The target is a putative Se/S carrier protein-like domain-containing protein from Clostridia.

Target sequence: MEDILFTFHNTHHSILAEKILLEANIPVKVMPMPEVITAGCGLCLRLPEADGLCAYHLLKSSSISPRGIYRKNSGLYVELQIETLHT

Starting antibody Fv, numbered sequentially along each chain: VH: QITLKESGPTLVKPTQTLTLTCTFSGFSLDDVGIDVSWIRQPPGKALEWLASIFVYDFKFYNPSLKSRLTVTKDTSKNQVVLTMTNMDPVDTATYYCARSYLGVYDYWGQGTLVTVSS VL: DIQMTQSPSSLSTSVGDRVTITCRASQDIDNKLAWYQQKPGKAPKLLIYDATSLQSGVASRFSGSGSGTDFTFTISSLQPEDVATYFCQQYAEDPFTFGQGTKLEIK

Modelled complex:
């Protein structure tokens, strides 16, 4: 049931990534970047953790690399390594 | 066939609010990967990005100017409007609207020179 | 913000010469760099995107190379109509930023 966040280097990558993942039937939501992750403006994607590895591979196949991957834990965001994503 | 054109005042006084309109044709802001951006160029200086507006009405502003900028769109008129408050002589520049595809500005309006002077 | 530094700031050379302009990013931008031509009183025109890809309708004498932080724009044989200011733009990270420009003139 946990959601994860994919962050991106720029807004265009976030919007393109949303399109790619929705076309693959991954239920993503675009949301503002949490201030605790970065002080600047930006967009990120929220998606189910169970879809994280599949989503990552789909984006990589389209030459989009997330900048970071986070899980919310007790009001804090914990950055995850790509290798630790669960199927 | 893709065109953009800026319109609005060419002379404003210090402290006034500038409102510029970009009228475009040949594309839609409903397309993912497309944005309309406002970019200015002071005489003899580098281009400076001001604001962008995307699909789903997402908006982004240059952090150094964000308190002074507002961008809106009217999709029925194919227009994007920039408002910039508290104009100062240092804001004298040519203001462009441009279409971006994935961050690359492939179509530009002709630009409008805005002079801020007493 | 990513700073884009161009060199040289101006260049005067002869028709037929090879022209080289460089652009350096303050951090790695992969290949997310575009080159624009701007003639006096005109809007910029996109020439090259993704560091090396020629925009449709752009003459083949224009080219780009590089990745990471160091990029080069080349005109293989300068033509009279190439008199303009040239500048780079990064689109790797928000906010997108531009180089200060290189003014190209003919001797």
């Amino acid at each position: 049931m946990e959601d994860i966040l994919f962050t991106f280097h720029n807004t265009h990558h976030s919007i393109l990534a949303e399109k790619i993942l929705l076309e693959a039937n991954i239920p993503v939501k675009v949301m503002p970047m949490p201030e605790v992750i970065t002080a600047g403006c930006g967009l990120c994607l929220r998606l189910p953790e169970a879809d994280g590895l599949c989503a990552y591979h789909l984006l990589k196949s389209s030459s989009i690399s997330p900048r970071g991957i986070y899980r919310k834990n007790s009001g804090l965001y914990v950055e995850l390594q790509i290798e630790t994503l669960h199927t | 066939q893709i065109t953009l054109k800026e319109s609005g005042p060419t002379l404003v006084k210090p402290t006034q609010t500038l409102t510029l309109t970009c009228t475009f044709s040949g594309f839609s802001l409903d397309d993912v990967g497309i944005d309309v951006s406002w970019i200015r160029q002071p005489p003899g200086k580098a281009l400076e990005w001001l604001a962008s507006i995307f699909v789903y009405d997402f908006k982004f502003y240059n952090p150094s100017l964000k308190s002074r900028l507002t961008v809106t769109k009217d999709t029925s008129k194919n227009q994007v409007v920039l408002t910039m408050t508290n104009m100062d002589p240092v804001d004298t520049a040519t203001y462009y609207c441009a279409r971006s595809y994935l961050g690359v500005y492939d179509y530009w309006g002709q630009g409008t020179l805005v002079t801020v002077s007493s | 913000d990513i700073q884009m530094t161009q060199s040289p700031s101006s260049l005067s050379t002869s028709v037929g010469d090879r022209v080289t302009i460089t652009c350096r990013a303050s951090q790695d931008i992969d290949n997310k760099l575009a080159w624009y031509q701007q003639k006096p009183g005109k809007a910029p025109k996109l020439l090259i995107y993704d560091a090396t890809s020629l925009q449709s309708g752009v003459a083949s004498r224009f080219s780009g190379s590089g990745s990471g932080t160091d990029f080069t724009f080349t005109i293989s044989s300068l033509q009279p109509e190439d008199v303009a200011t040239y500048f780079c733009q990064q689109y790797a990270e928000d906010p997108f930023t531009f180089g200060q420009g290189t003014k190209l003139e003919i001797k």

Every structure and every verdict on binding here comes from computation, with no experiment behind it.

## Round 1

What does heavy Leu102Gln, a polar swap in CDR-H3, do?

Prediction: Computed binding goes up, and this variant becomes the running best. The starting design has no reliable modelled position on the target, while this one does. Heavy Gln102 only grazes target His12, so its contacts do not explain the gain.

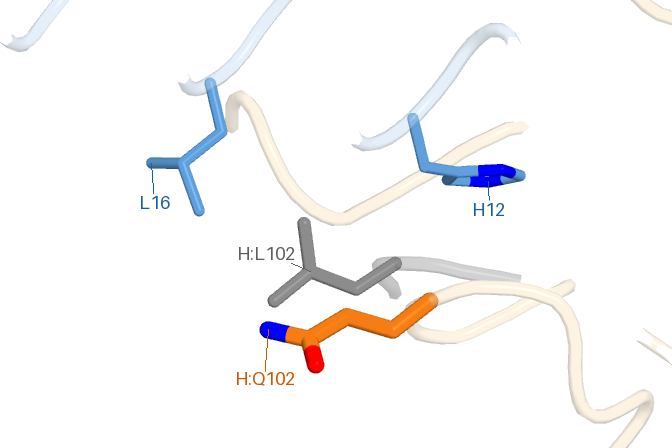
Heavy Leu102Gln, with the old side chain in gray, the new one in orange, and target His12 and Leu16 in blue. Dashes in these pictures mark polar contacts in a single prediction; the text follows the consensus of the predictions, so the two can differ.

## Round 2

How does heavy Val32Leu/Tyr56Lys, in CDR-H1 and CDR-H2, fare?

Prediction: The pair is expected to reduce affinity greatly and is dropped. Heavy Val32 sits against target Ile15 and Leu16, and heavy Tyr56 brushes target Glu18. The variant cannot be placed with confidence. Leucine may be too large for this spot on the target helix, but either swap could be responsible.

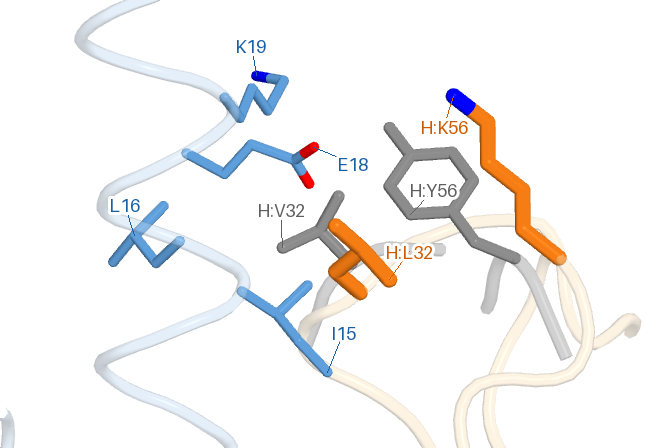
Heavy Val32Leu/Tyr56Lys laid onto the earlier pose, near target Ile15, Leu16, Glu18 and Lys19.

## Round 3

What happens when heavy Phe54Leu trades a CDR-H2 ring for a branched side chain?

Prediction: Computed binding goes down, so heavy Phe54 stays. Its ring rests on target Thr11, His12 and Ile15, and with leucine the binding arrangement becomes uncertain. Both side chains are hydrophobic, which suggests that the ring's broad, flat shape matters.

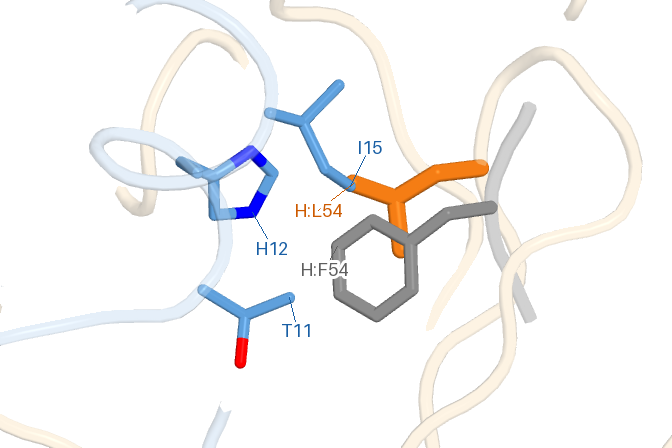
Heavy Phe54Leu beside target Thr11, His12 and Ile15.

## Round 4

What follows from light Asp94Tyr in CDR-L3?

Prediction: Computed binding falls steeply, and the swap is discarded. Light Asp94 lies against target Asn10, hydrogen bonds to both the backbone and side chain of target Thr11, and shares a backbone hydrogen bond with target His9. The tyrosine variant has no dependable pose, probably because a bulky ring cannot reproduce the small carboxylate's bonds.

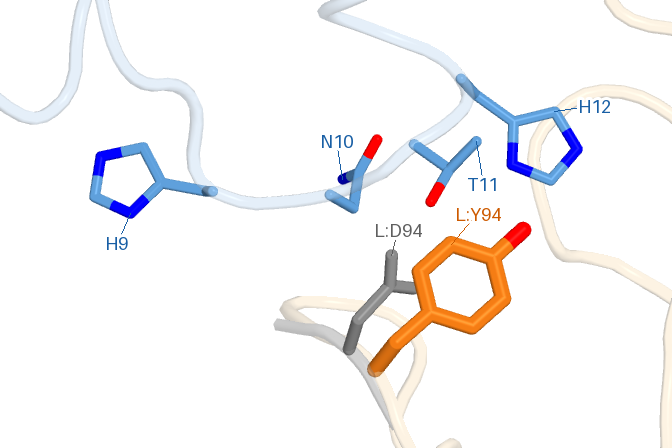
Light Asp94Tyr laid onto the earlier pose, near target His9, Asn10, Thr11 and His12.

## Round 5

Heavy Val32Trp/Ser100His adds rings to CDR-H1 and CDR-H3. Which way does binding move?

Prediction: A large drop in affinity is expected, and neither swap is kept. In the running best, heavy Val32 meets target Ile15 and Leu16, while heavy Ser100 just reaches target His12. The variant finds no convincing placement. Crowding at either position is a plausible cause.

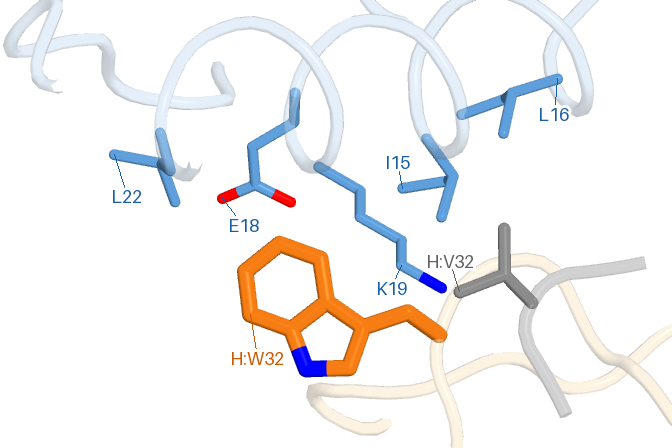
Heavy Val32Trp beside target Ile15, Leu16, Glu18, Lys19 and Leu22.

## Round 6

What if heavy Ser100Gly removes that CDR-H3 side chain?

Prediction: Computed binding goes down sharply, so serine stays. Its faint contact with target His12 hardly explains why the modelled complex becomes unreliable. Glycine frees the backbone, so the loop may lose its shape.

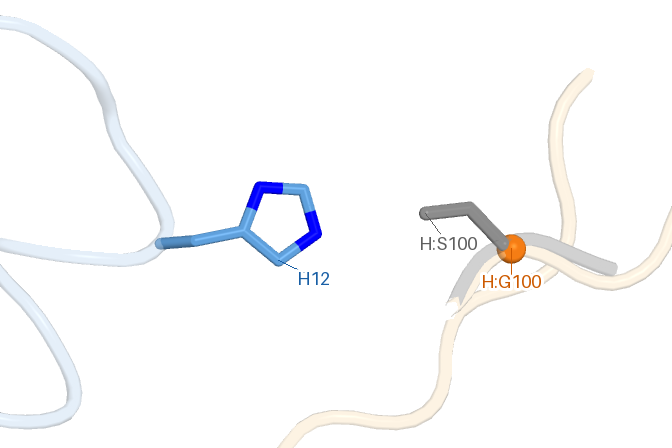
Heavy Ser100Gly laid onto the earlier pose, near target His12.

## Round 7

How does CDR-L3 respond to light Glu93Trp/Asp94Ser?

Prediction: These swaps are expected to reduce affinity severely and are set aside. Light Glu93 leans on and hydrogen bonds to target His9, and forms a salt bridge with target Arg67. Light Asp94 holds target Thr11. With both carboxylates gone, no trustworthy pose emerges, likely because this polar network helps position the antibody.

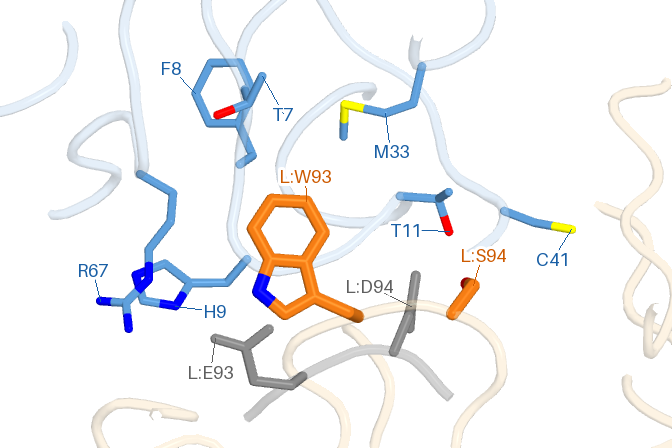
Light Glu93Trp/Asp94Ser among target residues including His9, Thr11 and Arg67.

## Round 8

What does a larger side chain do next door, in light Ala92Tyr?

Prediction: The swap is expected to enhance affinity and joins the running best. Light Ala92 offers only a backbone hydrogen bond to target Asn10. Tyrosine keeps that bond, lies against target His9 and hydrogen bonds to it too. A ring tipped with a hydroxyl seems well suited to histidine, which is both aromatic and polar.

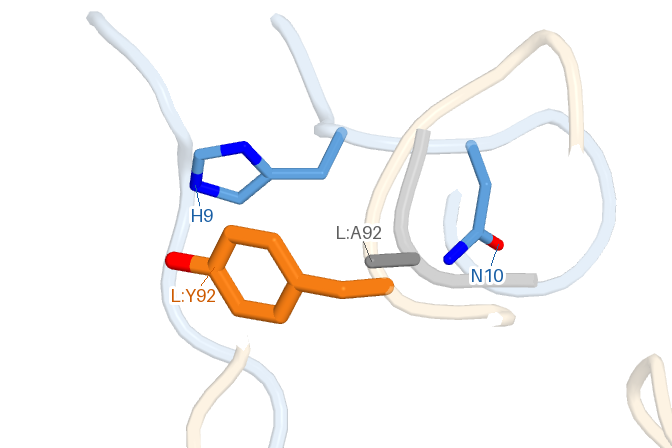
Light Ala92Tyr beside target His9 and Asn10.

## Round 9

Heavy Phe58Tyr/Phe60Ser replaces two CDR-H2 phenylalanines. What is the result?

Prediction: Computed binding goes up, and both swaps carry forward. Heavy Tyr58 retains the old ring's contacts with target Ile15, Val30 and Leu43, and now also touches and hydrogen bonds to target Glu18. Heavy Phe60 rests on target Cys41, whereas serine only skims target Thr11 and Cys41.

Elsewhere, target His12 gains packing from heavy Asp35 and a hydrogen bond from the backbone of heavy Gly103. The new tyrosine bond may help, but this round cannot divide the credit between the swaps.

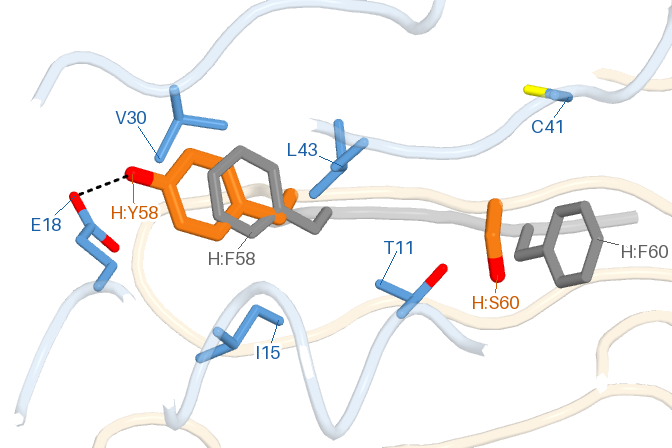
Heavy Phe58Tyr/Phe60Ser with target Thr11, Ile15, Glu18, Val30, Cys41 and Leu43.

## Round 10

Where does heavy Ser60Thr/Gln102Met take the design?

Prediction: Computed binding is about level, and the running best stands. Light touches become fuller contacts, with heavy Thr60 against target Thr11 and Gly42, and heavy Met102 against target His12. However, heavy Asp35 loses its packing with that histidine. The changes may cancel, or each may matter little.

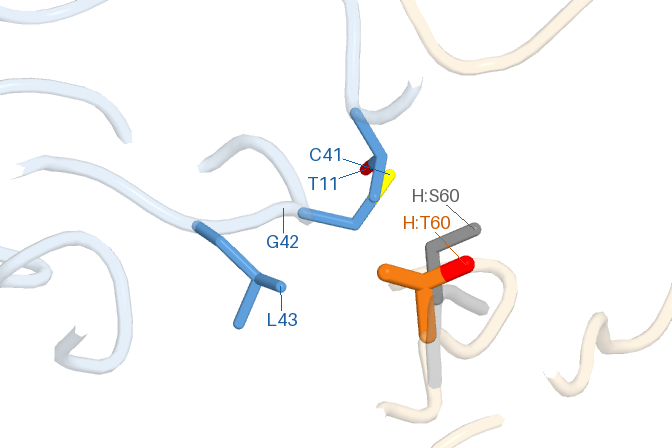
Heavy Ser60Thr beside target Thr11, Cys41, Gly42 and Leu43.

## Round 11

What comes of heavy Tyr58Met, which puts a flexible side chain in CDR-H2?

Prediction: Affinity is expected to fall, so tyrosine remains. Methionine still covers target Ile15, Val30 and Leu43, but loses both the contact and the hydrogen bond with target Glu18. This patch appears to reward a residue that serves its polar edge as well as its hydrophobic center.

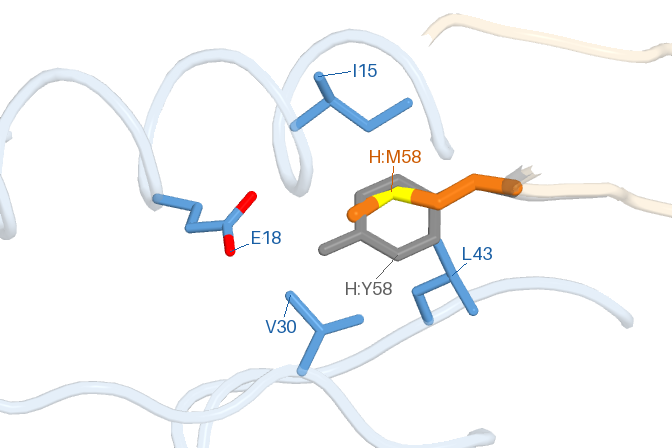
Heavy Tyr58Met with target Ile15, Glu18, Val30 and Leu43.

## Round 12

How do the polar swaps of heavy Val32Glu/Phe54Asn perform?

Prediction: Computed binding drops far below the running best, and both are rejected. Heavy Val32 contacts target Ile15, Leu16 and Lys19, while heavy Phe54 covers target Thr11, His12 and Ile15. Glutamate could in principle pair with the lysine, yet the variant has no credible pose. Losing nonpolar cover for the helix is the likely cost.

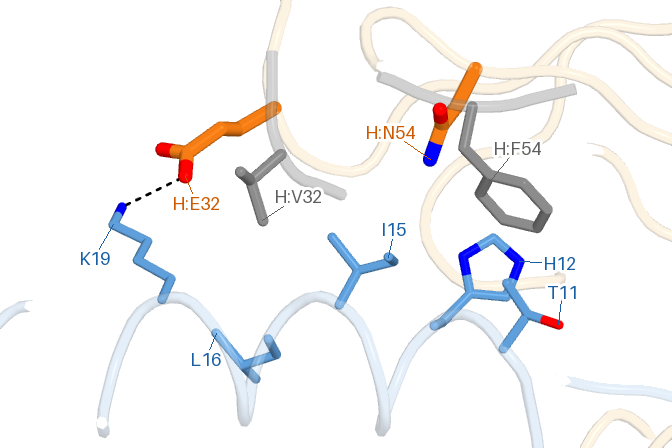
Heavy Val32Glu/Phe54Asn near target Thr11, His12, Ile15, Leu16 and Lys19.

## Round 13

What does a charge do in CDR-H2, with heavy Tyr58Glu?

Prediction: It is expected to reduce affinity greatly and is not adopted. Glutamate still touches target Ile15 and Leu43, but loses target Val30 and puts a negative charge beside target Glu18, where tyrosine makes a hydrogen bond. Repulsion probably explains why it fares worse than methionine, despite a new contact between heavy Trp49 and target Cys41.

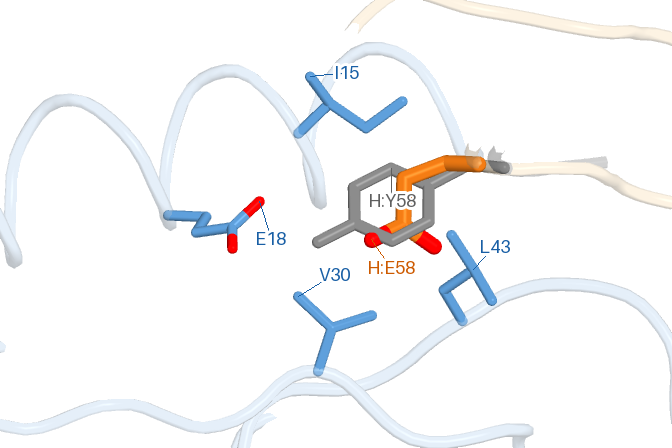
Heavy Tyr58Glu with target Ile15, Glu18, Val30 and Leu43.

## Round 14

What is the effect of an amide in each chain, heavy Ser60Gln/light Tyr92Asn?

Prediction: Computed binding goes down, leaving the running best unchanged. Reaching further than serine, heavy Gln60 hydrogen bonds to target Thr11 and meets target Cys41, which heavy Trp49 now also touches. Light Asn92 keeps the backbone bond to target Asn10 but gives up tyrosine's hold on target His9. That loss may outweigh the gains, though neither swap is tested alone.

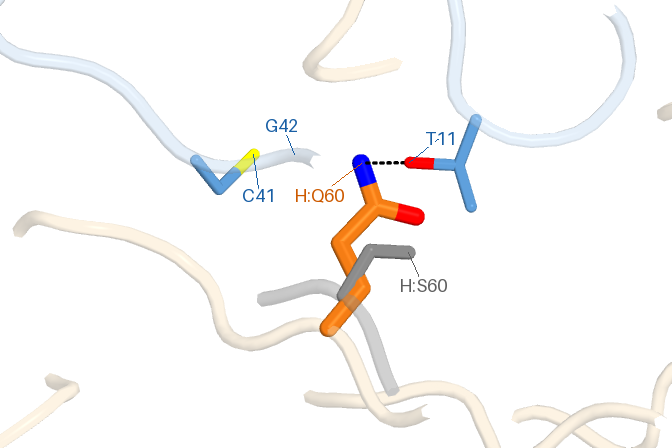
Heavy Ser60Gln beside target Thr11, Cys41 and Gly42.

## Round 15

Heavy Gly103His/light Tyr92Thr alters both CDR3 loops. How does it compare?

Prediction: A large loss of affinity is expected, and the pair is dropped. Heavy His103 presses against target His12 but lacks glycine's backbone hydrogen bond to it. Light Thr92 keeps the backbone bond to target Asn10 and loses target His9. Bonds to both histidines disappear together, so either swap may contribute.

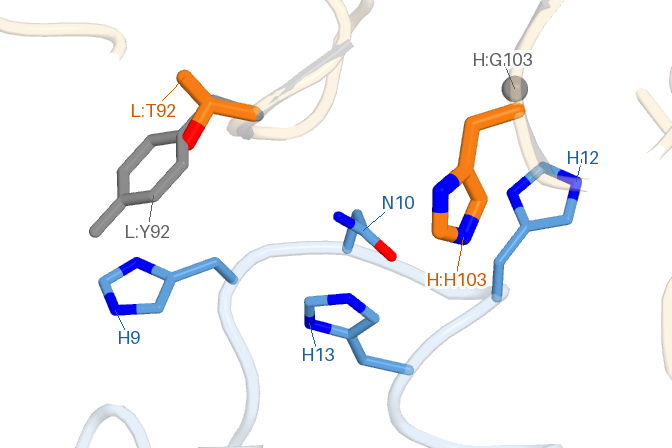
Heavy Gly103His/light Tyr92Thr with target His9, Asn10, His12 and His13.

## Round 16

What happens with a hydrophobic swap in CDR-L3, light Asp94Met?

Prediction: Computed binding falls a long way, so aspartate stays. Methionine preserves the backbone bond with target His9 and lies against target Asn10, Thr11 and Cys41, but aspartate's hydrogen bonds to that threonine are gone. Neither the added packing nor a new bond from heavy Ser60 to target Thr11 appears to make up for them.

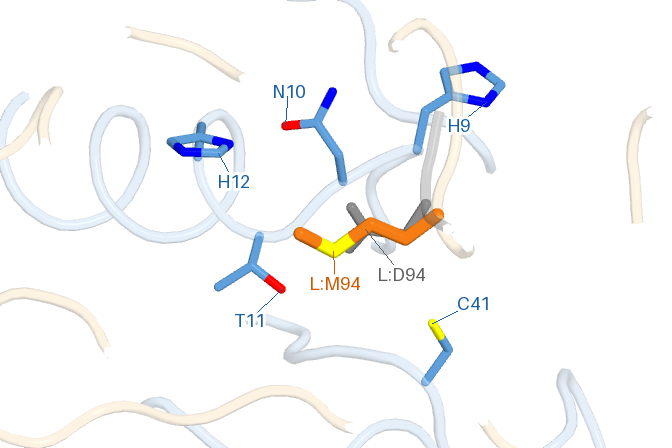
Light Asp94Met beside target His9, Asn10, Thr11, His12 and Cys41.

## Round 17

And what of a small polar residue there, light Asp94Ser on its own?

Prediction: This swap is also expected to reduce affinity sharply and is not kept. Of aspartate's contacts, only the backbone bond with target His9 survives. Elsewhere, heavy Trp49 gains contact with target Cys41, and heavy Asp35 loses its packing with target His12. Polarity alone seems insufficient, as serine lacks the carboxylate's reach and bonding geometry.

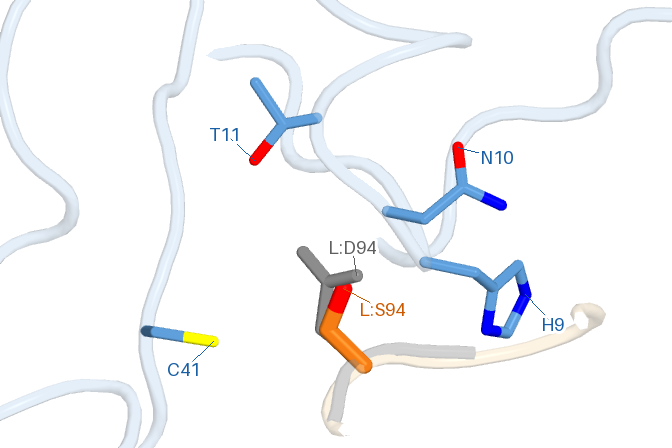
Light Asp94Ser beside target His9, Asn10, Thr11 and Cys41.

## What the predictions favor

The best design overall comes from round 9 and carries heavy Phe58Tyr/Phe60Ser/Leu102Gln with light Ala92Tyr. Its interface is modelled with confidence, and its computed binding is far above that of the start.

Final sequence: VH: QITLKESGPTLVKPTQTLTLTCTFSGFSLDDVGIDVSWIRQPPGKALEWLASIFVYDYKSYNPSLKSRLTVTKDTSKNQVVLTMTNMDPVDTATYYCARSYQGVYDYWGQGTLVTVSS VL: DIQMTQSPSSLSTSVGDRVTITCRASQDIDNKLAWYQQKPGKAPKLLIYDATSLQSGVASRFSGSGSGTDFTFTISSLQPEDVATYFCQQYYEDPFTFGQGTKLEIK

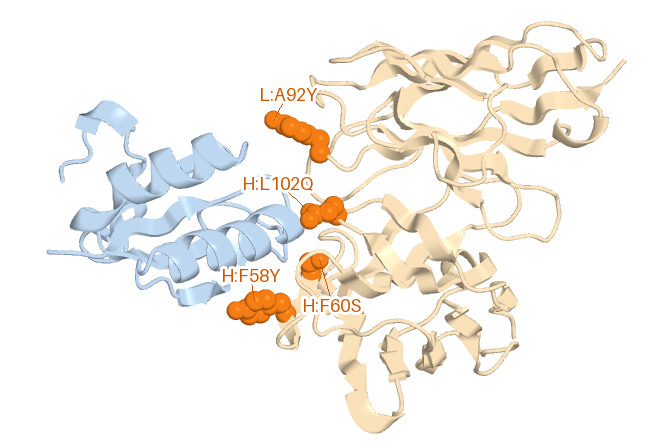
The whole final complex, with the target in pale blue, the binder in pale orange, and side chains that differ from the start as orange spheres.

Around target His9, Asn10 and Thr11, the predictions favor precise polar contacts from CDR-L3. Light Asp94 far outperforms tyrosine, methionine and serine. Light Tyr92 supplies a ring and a hydrogen bond for target His9, while the acidic light Glu93, never changed alone, pairs with target Arg67.

Along the target helix, they favor fitted hydrophobic side chains: a compact valine at heavy 32, an aromatic ring at heavy 54, and a tyrosine at heavy 58 that covers nonpolar surface while bonding to target Glu18. Target His12 takes hydrogen bonds from heavy Asp35 and the backbone of heavy Gly103. Nearby, serine beats glycine at heavy 100 and glutamine beats leucine at heavy 102, although both make little contact.

The predictions argue against replacing light Asp94 or putting negative charge beside target Glu18. On the weaker evidence of paired swaps, they also disfavor a larger or charged residue at heavy 32 and a short polar one at light 92. Variants with fuller contacts at heavy 60 show no computed gain over the one with serine, and added packing does not appear to repay the loss of a well-placed hydrogen bond.